Mutating a minibinder against a sigma-70 region 4 protein

The target is a Pseudonocardiaceae protein containing an RNA polymerase sigma factor 70 region 4 type 2 domain.

Target sequence: MSTSPRVWTDFDEFFRTEFLCVVGFVVKAGVGRDEARDAAQEAMADAFRLWSGLTNPSAWVRRAAYGHAMRHYSRDQEGYRRALAGGWAAPQTVTDPWAAIHEGPAVAVLLAKLPVRQRMVMAWHLDGFDVAEIAEQLHIRPATVRSTLRHARTRLQKLLDNPAQQLEGGENGGR

Starting 64-residue binder: SLKRIGRRLLRRGVSPRLVAVILKMLIGEEDVDSEDFARKRRAFKEIESSDDEEAARLLEEFLR

Co-folded model of the target and the binder:
Amino acid sequence: MSTSPRVWTDFDEFFRTEFLCVVGFVVKAGVGRDEARDAAQEAMADAFRLWSGLTNPSAWVRRAAYGHAMRHYSRDQEGYRRALAGGWAAPQTVTDPWAAIHEGPAVAVLLAKLPVRQRMVMAWHLDGFDVAEIAEQLHIRPATVRSTLRHARTRLQKLLDNPAQQLEGGENGGR
Amino acid sequence: SLKRIGRRLLRRGVSPRLVAVILKMLIGEEDVDSEDFARKRRAFKEIESSDDEEAARLLEEFLR
Repeated sequence: MSTSPRVWTDFDEFFRTEFLCVVGFVVKAGVGRDEARDAAQEAMADAFRLWSGLTNPSAWVRRAAYGHAMRHYSRDQEGYRRALAGGWAAPQTVTDPWAAIHEGPAVAVLLAKLPVRQRMVMAWHLDGFDVAEIAEQLHIRPATVRSTLRHARTRLQKLLDNPAQQLEGGENGGR
Repeated sequence: SLKRIGRRLLRRGVSPRLVAVILKMLIGEEDVDSEDFARKRRAFKEIESSDDEEAARLLEEFLR
């Protein structure tokens, strides 16, 4: 009987547990569902090849997946990213934030209303990463993570409290 | 105003578990070490992990 390496067993459990979460993370960051799934698959293939060297595979694979997704956008050079100012490729045009919550990935639709930095920090936060981990992944200070989360929550609360309210340029919490 | 937002989401047909996820976005662990934050986080986690009937009941209790 050949020896079964524990590394492949650990990766199989990691994949089963994390794959859909990683797809969801990339969608929350502003990437369409099909592109996010492809990017997550590429990142998981990378994680498999590098498994023995990964000390924090959950964070690593999310960064890798987002990187894969952004590389594809750079090649396509679609105008949506530039036209949406501060947003990557928004998954859908959103005319009423309440309409999409009922039918689809409602969290991603809400996060698409946030400036990019706030959306990214919230995407990490929702996946259970703490302030120190987020600061490390984004190369910013923990204090900046805390203030970004606070601004994101304030903006989301206003949107959910007044759904008819337009996205105003006067909300400058995302500097 | 969490309760107002939660009630509005329910009126629009958002599932109780999804309402709990959205309300969890609106509380901040970094802003408070208070028992209020911990209590709300525990309540929303319980709603998220419950079946549909239990999640609806627990959420209604929170919103009351």

The site is a mostly helical patch, with target Leu110, Met122, Leu126, Leu156 and Leu160 forming a hydrophobic centre and His125, Arg146, Arg153, Gln157 and Asp161 around it. All structures and outcomes here were computed, not measured.

The first variant was Ile5Thr, in binder helix 1, where isoleucine lay against target Gln157, Leu160 and Asp161. It produced a large gain in predicted binding and was kept. Threonine hydrogen bonded to Gln157, although binder Arg8 lost its bond to the Asp161 backbone. A small polar residue probably suits this polar rim better.

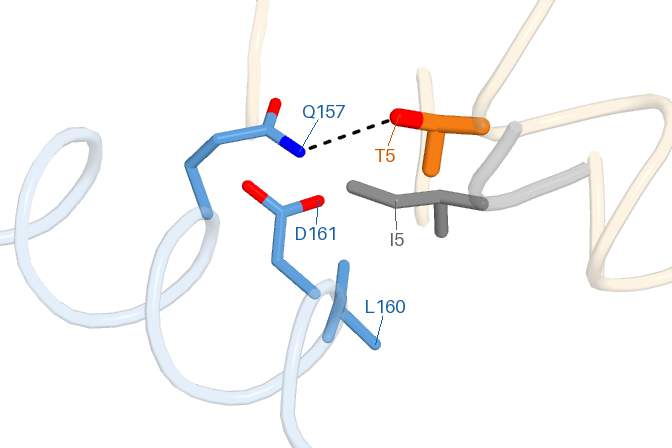
Ile5Thr beside target Gln157, Leu160 and Asp161, with the old side chain gray, the new one orange and target residues blue. In every panel, a dashed line is a polar contact in that particular model; the description keeps to bonds found in a majority of the models.

Leu26Asn changed a helix 2 leucine that just grazed target Arg153, Leu156, Gln157 and Leu160. The modelled interface was far less stable than in the best design so far, so leucine stayed. No reliable binding arrangement emerged, possibly because an amide is costly to bury beside the target's leucines.

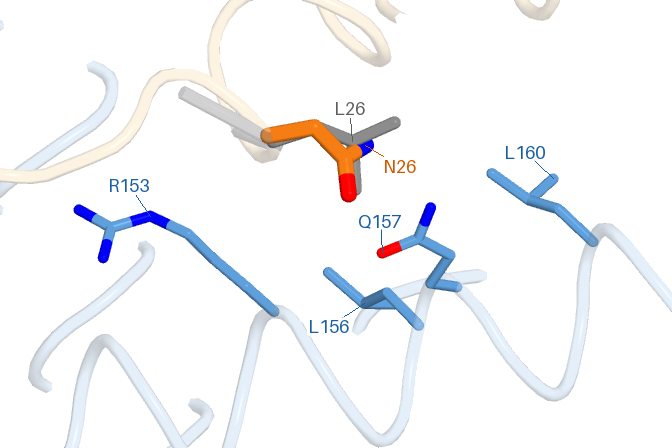
Leu26Asn with target Arg153, Leu156, Gln157 and Leu160.

Next came Ile22Phe, in helix 2, where isoleucine rested on target Leu110 and Leu160. It hardly changed predicted binding and was dropped. Phenylalanine touched the same two leucines, suggesting room for a larger hydrophobe but no reward for it.

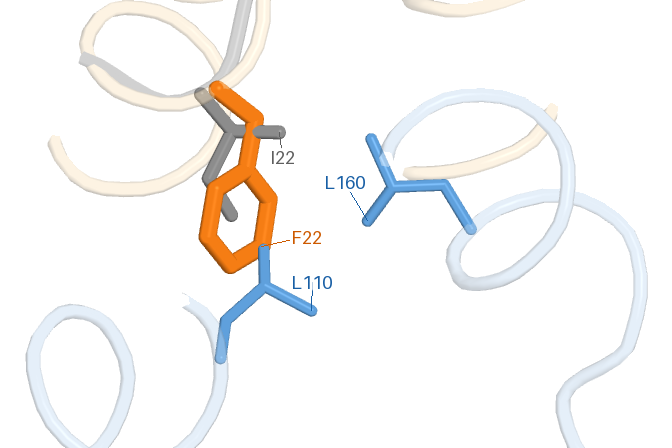
Ile22Phe with target Leu110 and Leu160.

Arg12Lys and Glu30Asp came together. Binder Arg12, in helix 1, lay against target Trp98 and Pro163, while loop residue Glu30 formed a salt bridge with target Arg153. Computed engagement was comparable to the best design so far, and neither was kept. Lysine only brushed Pro163, and aspartate paired with target Arg150 instead, so one salt bridge may have substituted for another.

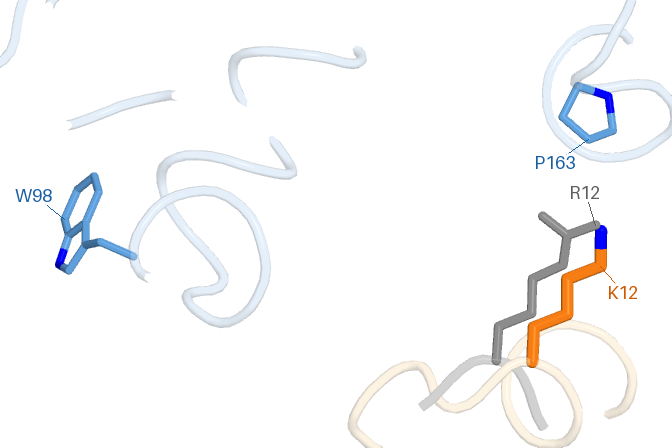
Arg12Lys with target Trp98 and Pro163.

Gly28Pro altered the loop after helix 2, where glycine lightly touched target Arg153. It improved predicted binding and was carried forward. Proline touched Arg153 just as lightly, but the binder shifted: its Val32 gained target Val131, its Leu9 left target Trp98, and its Val14 and Leu18 left target Ile101. A stiffer loop may have favored this new seating.

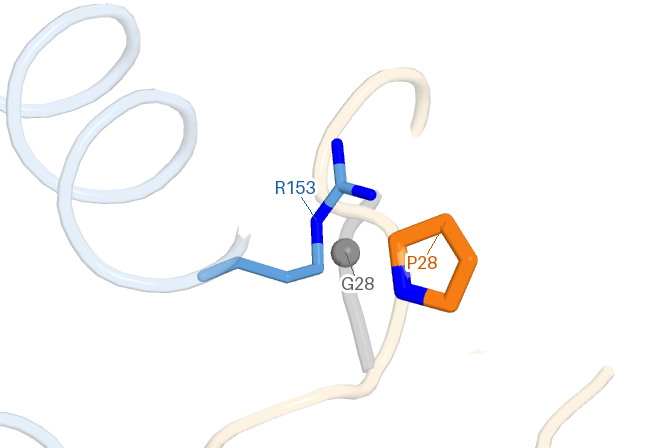
Gly28Pro with target Arg153.

Lys24Met was paired with Asp36Glu. In helix 2, Lys24 hydrogen bonded through its backbone to target His125, and both leaned on target Leu126 and bonded to its backbone. Asp36, in helix 3, had no lasting contact. The double mutant was predicted to bind more tightly, and both mutations were kept. Methionine retained the His125 bond and Leu126 packing, while Glu36 stayed clear. The binder shifted again, its Arg8 bonding to the target Leu160 backbone, its Val21 reaching Leu126, and its Leu26 trading target Arg153 for Leu156. Methionine may better suit a leucine neighbour, but neither mutation was tested alone.

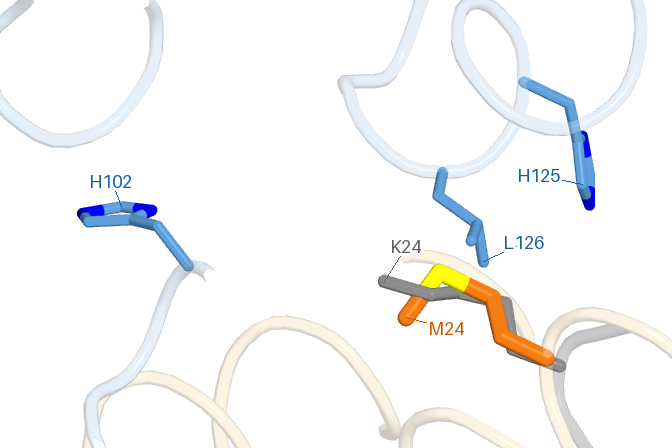
Lys24Met with target His102, His125 and Leu126.

Leu18Met and Lys45Asn changed a helix 2 leucine touching target Ala106 and a helix 3 lysine bonded to the target Leu126 backbone. Together they produced a loss in predicted binding and were discarded. Methionine still touched Ala106 and binder Ile22 gained target Ile101, but asparagine made no stable contact. Losing lysine's reach is a plausible cause, though it was not isolated.

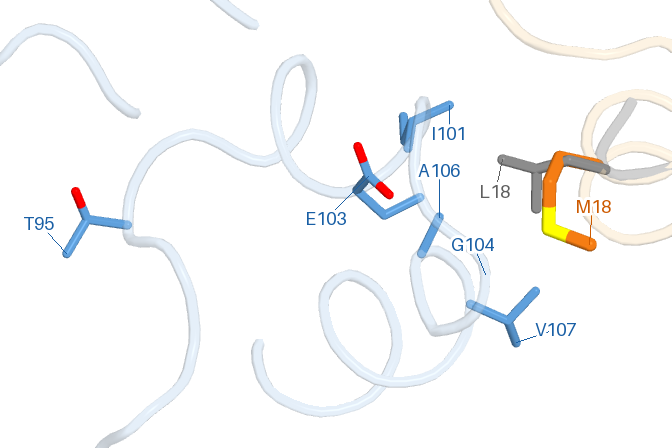
Leu18Met with target Ala106 and neighbours including Ile101 and Val107.

Lys40Asn replaced a helix 3 lysine with no persistent target contact. The modelled interface was less stable, so lysine stayed. Asparagine made no contact either, and binder Leu26 picked up target Arg153. The contacts don't explain the loss, though asparagine is a poorer helix former.

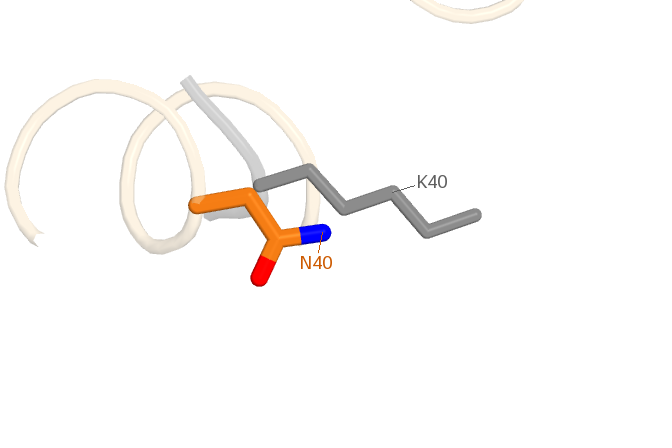
Lys40Asn, with no target residue close enough to draw.

Then came Ser15Val with Val32Arg, both in binder loops. Ser15 had no regular partner, while Val32 sat against target Val131 and Arg146. The pair hurt predicted binding and was dropped. Val15 stayed clear and Arg32 kept both contacts. Binder Glu29 reached Arg146, but binder Asp33 lost its salt bridge to it, and binder Arg8 lost its bond to target Leu160. Placing a positive charge beside Arg146 may be responsible, although Ser15Val could have contributed.

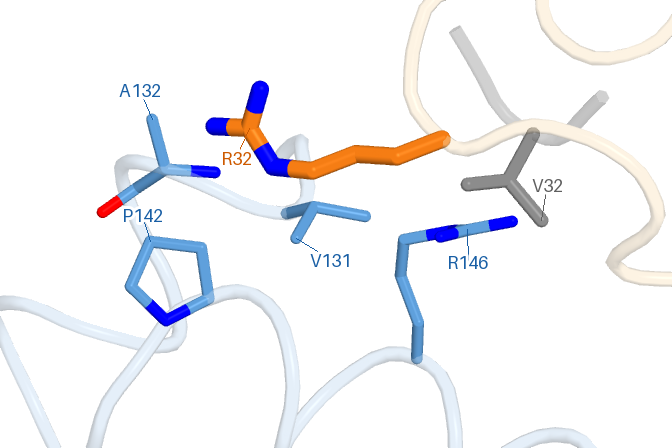
Val32Arg with target Val131, Ala132, Pro142 and Arg146.

Met24Leu revisited the helix 2 position touching target His125 and Leu126. Computed engagement was reduced, and methionine stayed. Leucine preserved both contacts, but binder Arg41 no longer packed against His125. The branched side chain may fit less comfortably than flexible methionine.

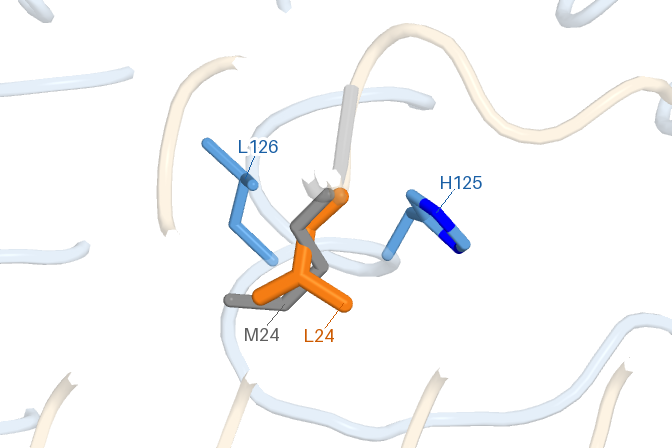
Met24Leu with target His125 and Leu126.

Pro28Gln replaced the loop proline that skimmed target Arg153. It impaired predicted binding and was not kept. Glutamine packed more fully against Arg153, but binder Arg8, Leu26 and Val32 lost contacts with target Leu160, Leu156 and Arg146, respectively. This fits the idea that proline mattered by shaping the loop.

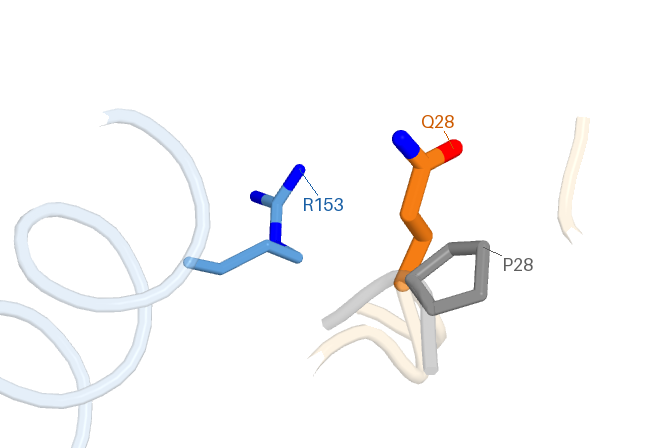
Pro28Gln with target Arg153.

Met25Asn changed a helix 2 methionine nestled among target Met122, Leu126 and Leu156. The mutant was expected to bind far more weakly than the best design so far and was discarded. It could not be placed on the target with confidence. A short polar side chain probably cannot fill this hydrophobic centre.

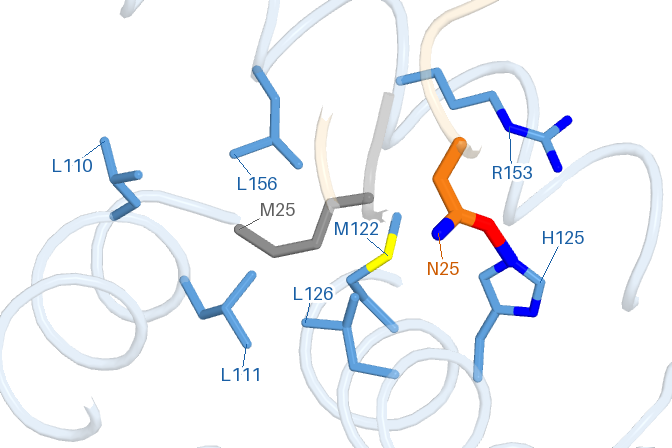
Met25Asn with target Met122, Leu126, Leu156 and their neighbours.

Leu26Met returned to the helix 2 leucine, now against target Leu156 and Gln157. It produced a loss in predicted binding, so leucine stayed. Methionine added target Arg153 and Leu160 to those contacts, but hydrogen bonds from binder Thr5 to Gln157 and binder Arg41 to target His125 disappeared. The longer chain may have nudged these partners apart.

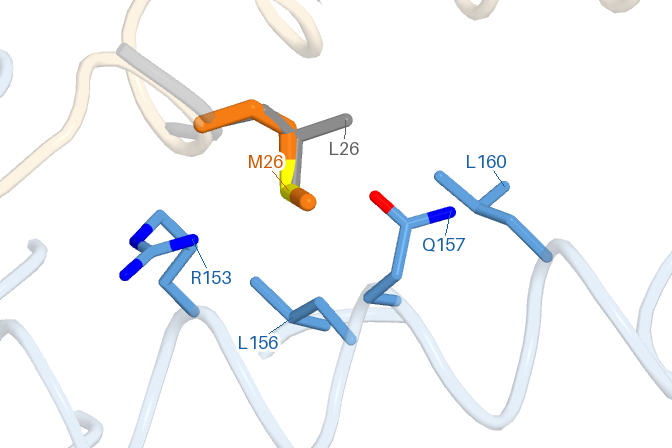
Leu26Met with target Arg153, Leu156, Gln157 and Leu160.

Arg41Met replaced a helix 3 arginine that bonded to the backbones of target His125, Gly128 and Phe129 and to the His125 side chain, while packing against His125 and Gly128. The modelled interface was about as stable as before, and arginine was retained. Methionine kept only the His125 packing, so those hydrogen bonds may barely repay the cost of shedding water.

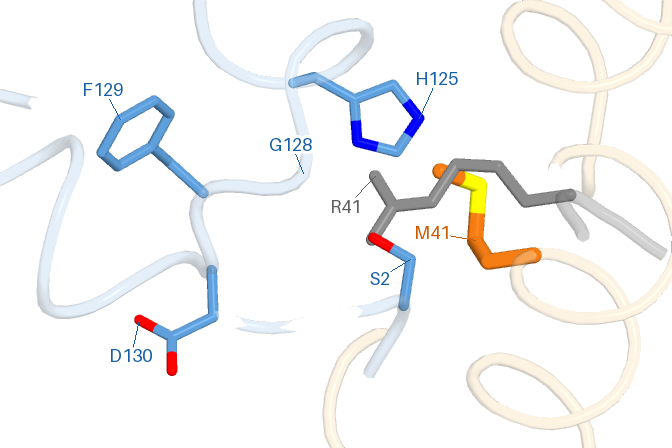
Arg41Met with target His125, Gly128, Phe129 and Asp130.

Next was Gly13Lys, in the loop after helix 1, where glycine had no sustained target contact. It left predicted binding about the same and was dropped. Lysine found no partner either, presumably staying in solvent.

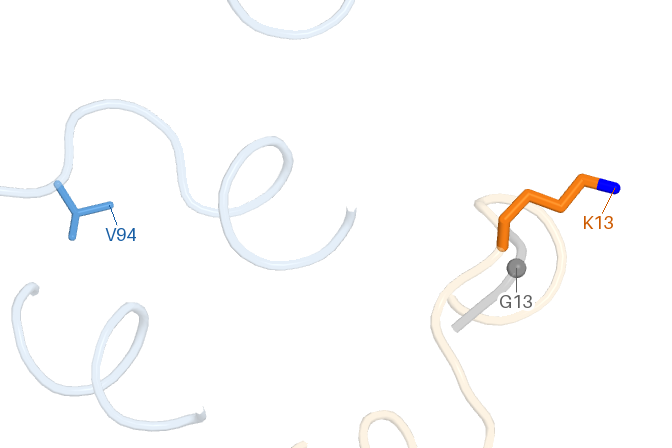
Gly13Lys with target Val94.

Glu48Ile changed a helix 3 glutamate with no consistent target contact. Computed engagement was reduced, so glutamate stayed. Isoleucine also stayed clear, yet binder Thr5, Arg8 and Arg41 lost hydrogen bonds to target Gln157, Leu160 and His125, respectively, while binder Arg12, Leu26 and Glu29 gained contacts. The effect looks indirect, and its cause is unclear.

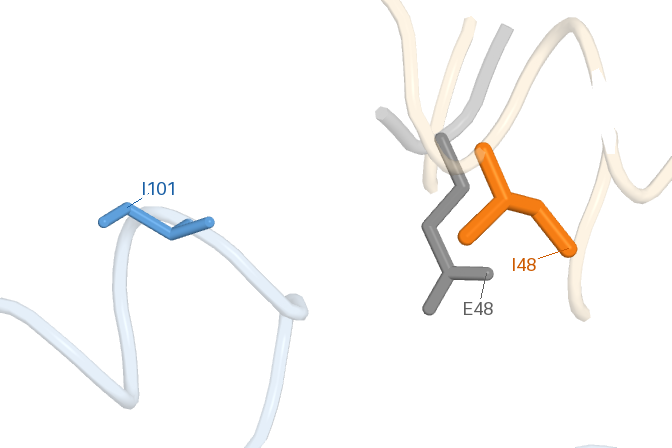
Glu48Ile with target Ile101.

The best design overall carried Ile5Thr, Lys24Met, Gly28Pro and Asp36Glu. It was predicted to bind far better than the start, with a confidently modelled interface.

Final sequence: SLKRTGRRLLRRGVSPRLVAVILMMLIPEEDVDSEEFARKRRAFKEIESSDDEEAARLLEEFLR

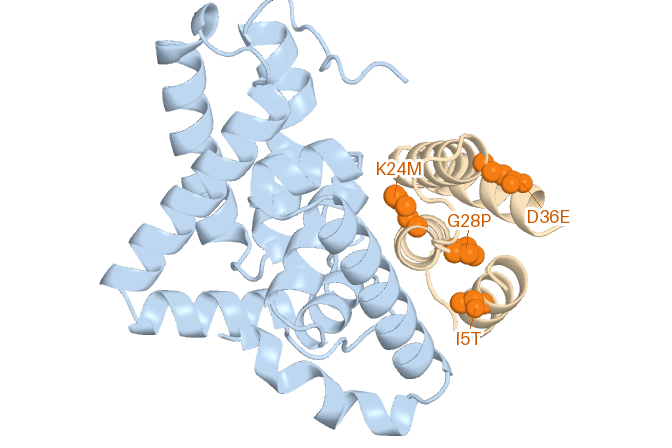
The final complex, with the target pale blue, the binder pale orange and side chains that differ from the start as orange spheres.

For this target, the predictions favor a hydrophobic face on binder helix 2: Met25 against target Met122, Leu126 and Leu156, leucine at 26, methionine over leucine at 24, and isoleucine or phenylalanine at 22, supported by Leu18 and Val21. Around it they favor a small hydrogen-bonding residue at 5 for target Gln157, proline at 28, and binder Val32 and Asp33 beside target Arg146. In helix 3, Phe37 and Arg41 meet target His125, though methionine served about as well at 41, and Lys45 reaches the target Leu126 backbone.

Above all, the predictions argue against asparagine at 25 or 26, and more tentatively against a positive charge at 32 or a short side chain at 45. They also favor keeping Lys40 and Glu48, even though neither steadily touched the target.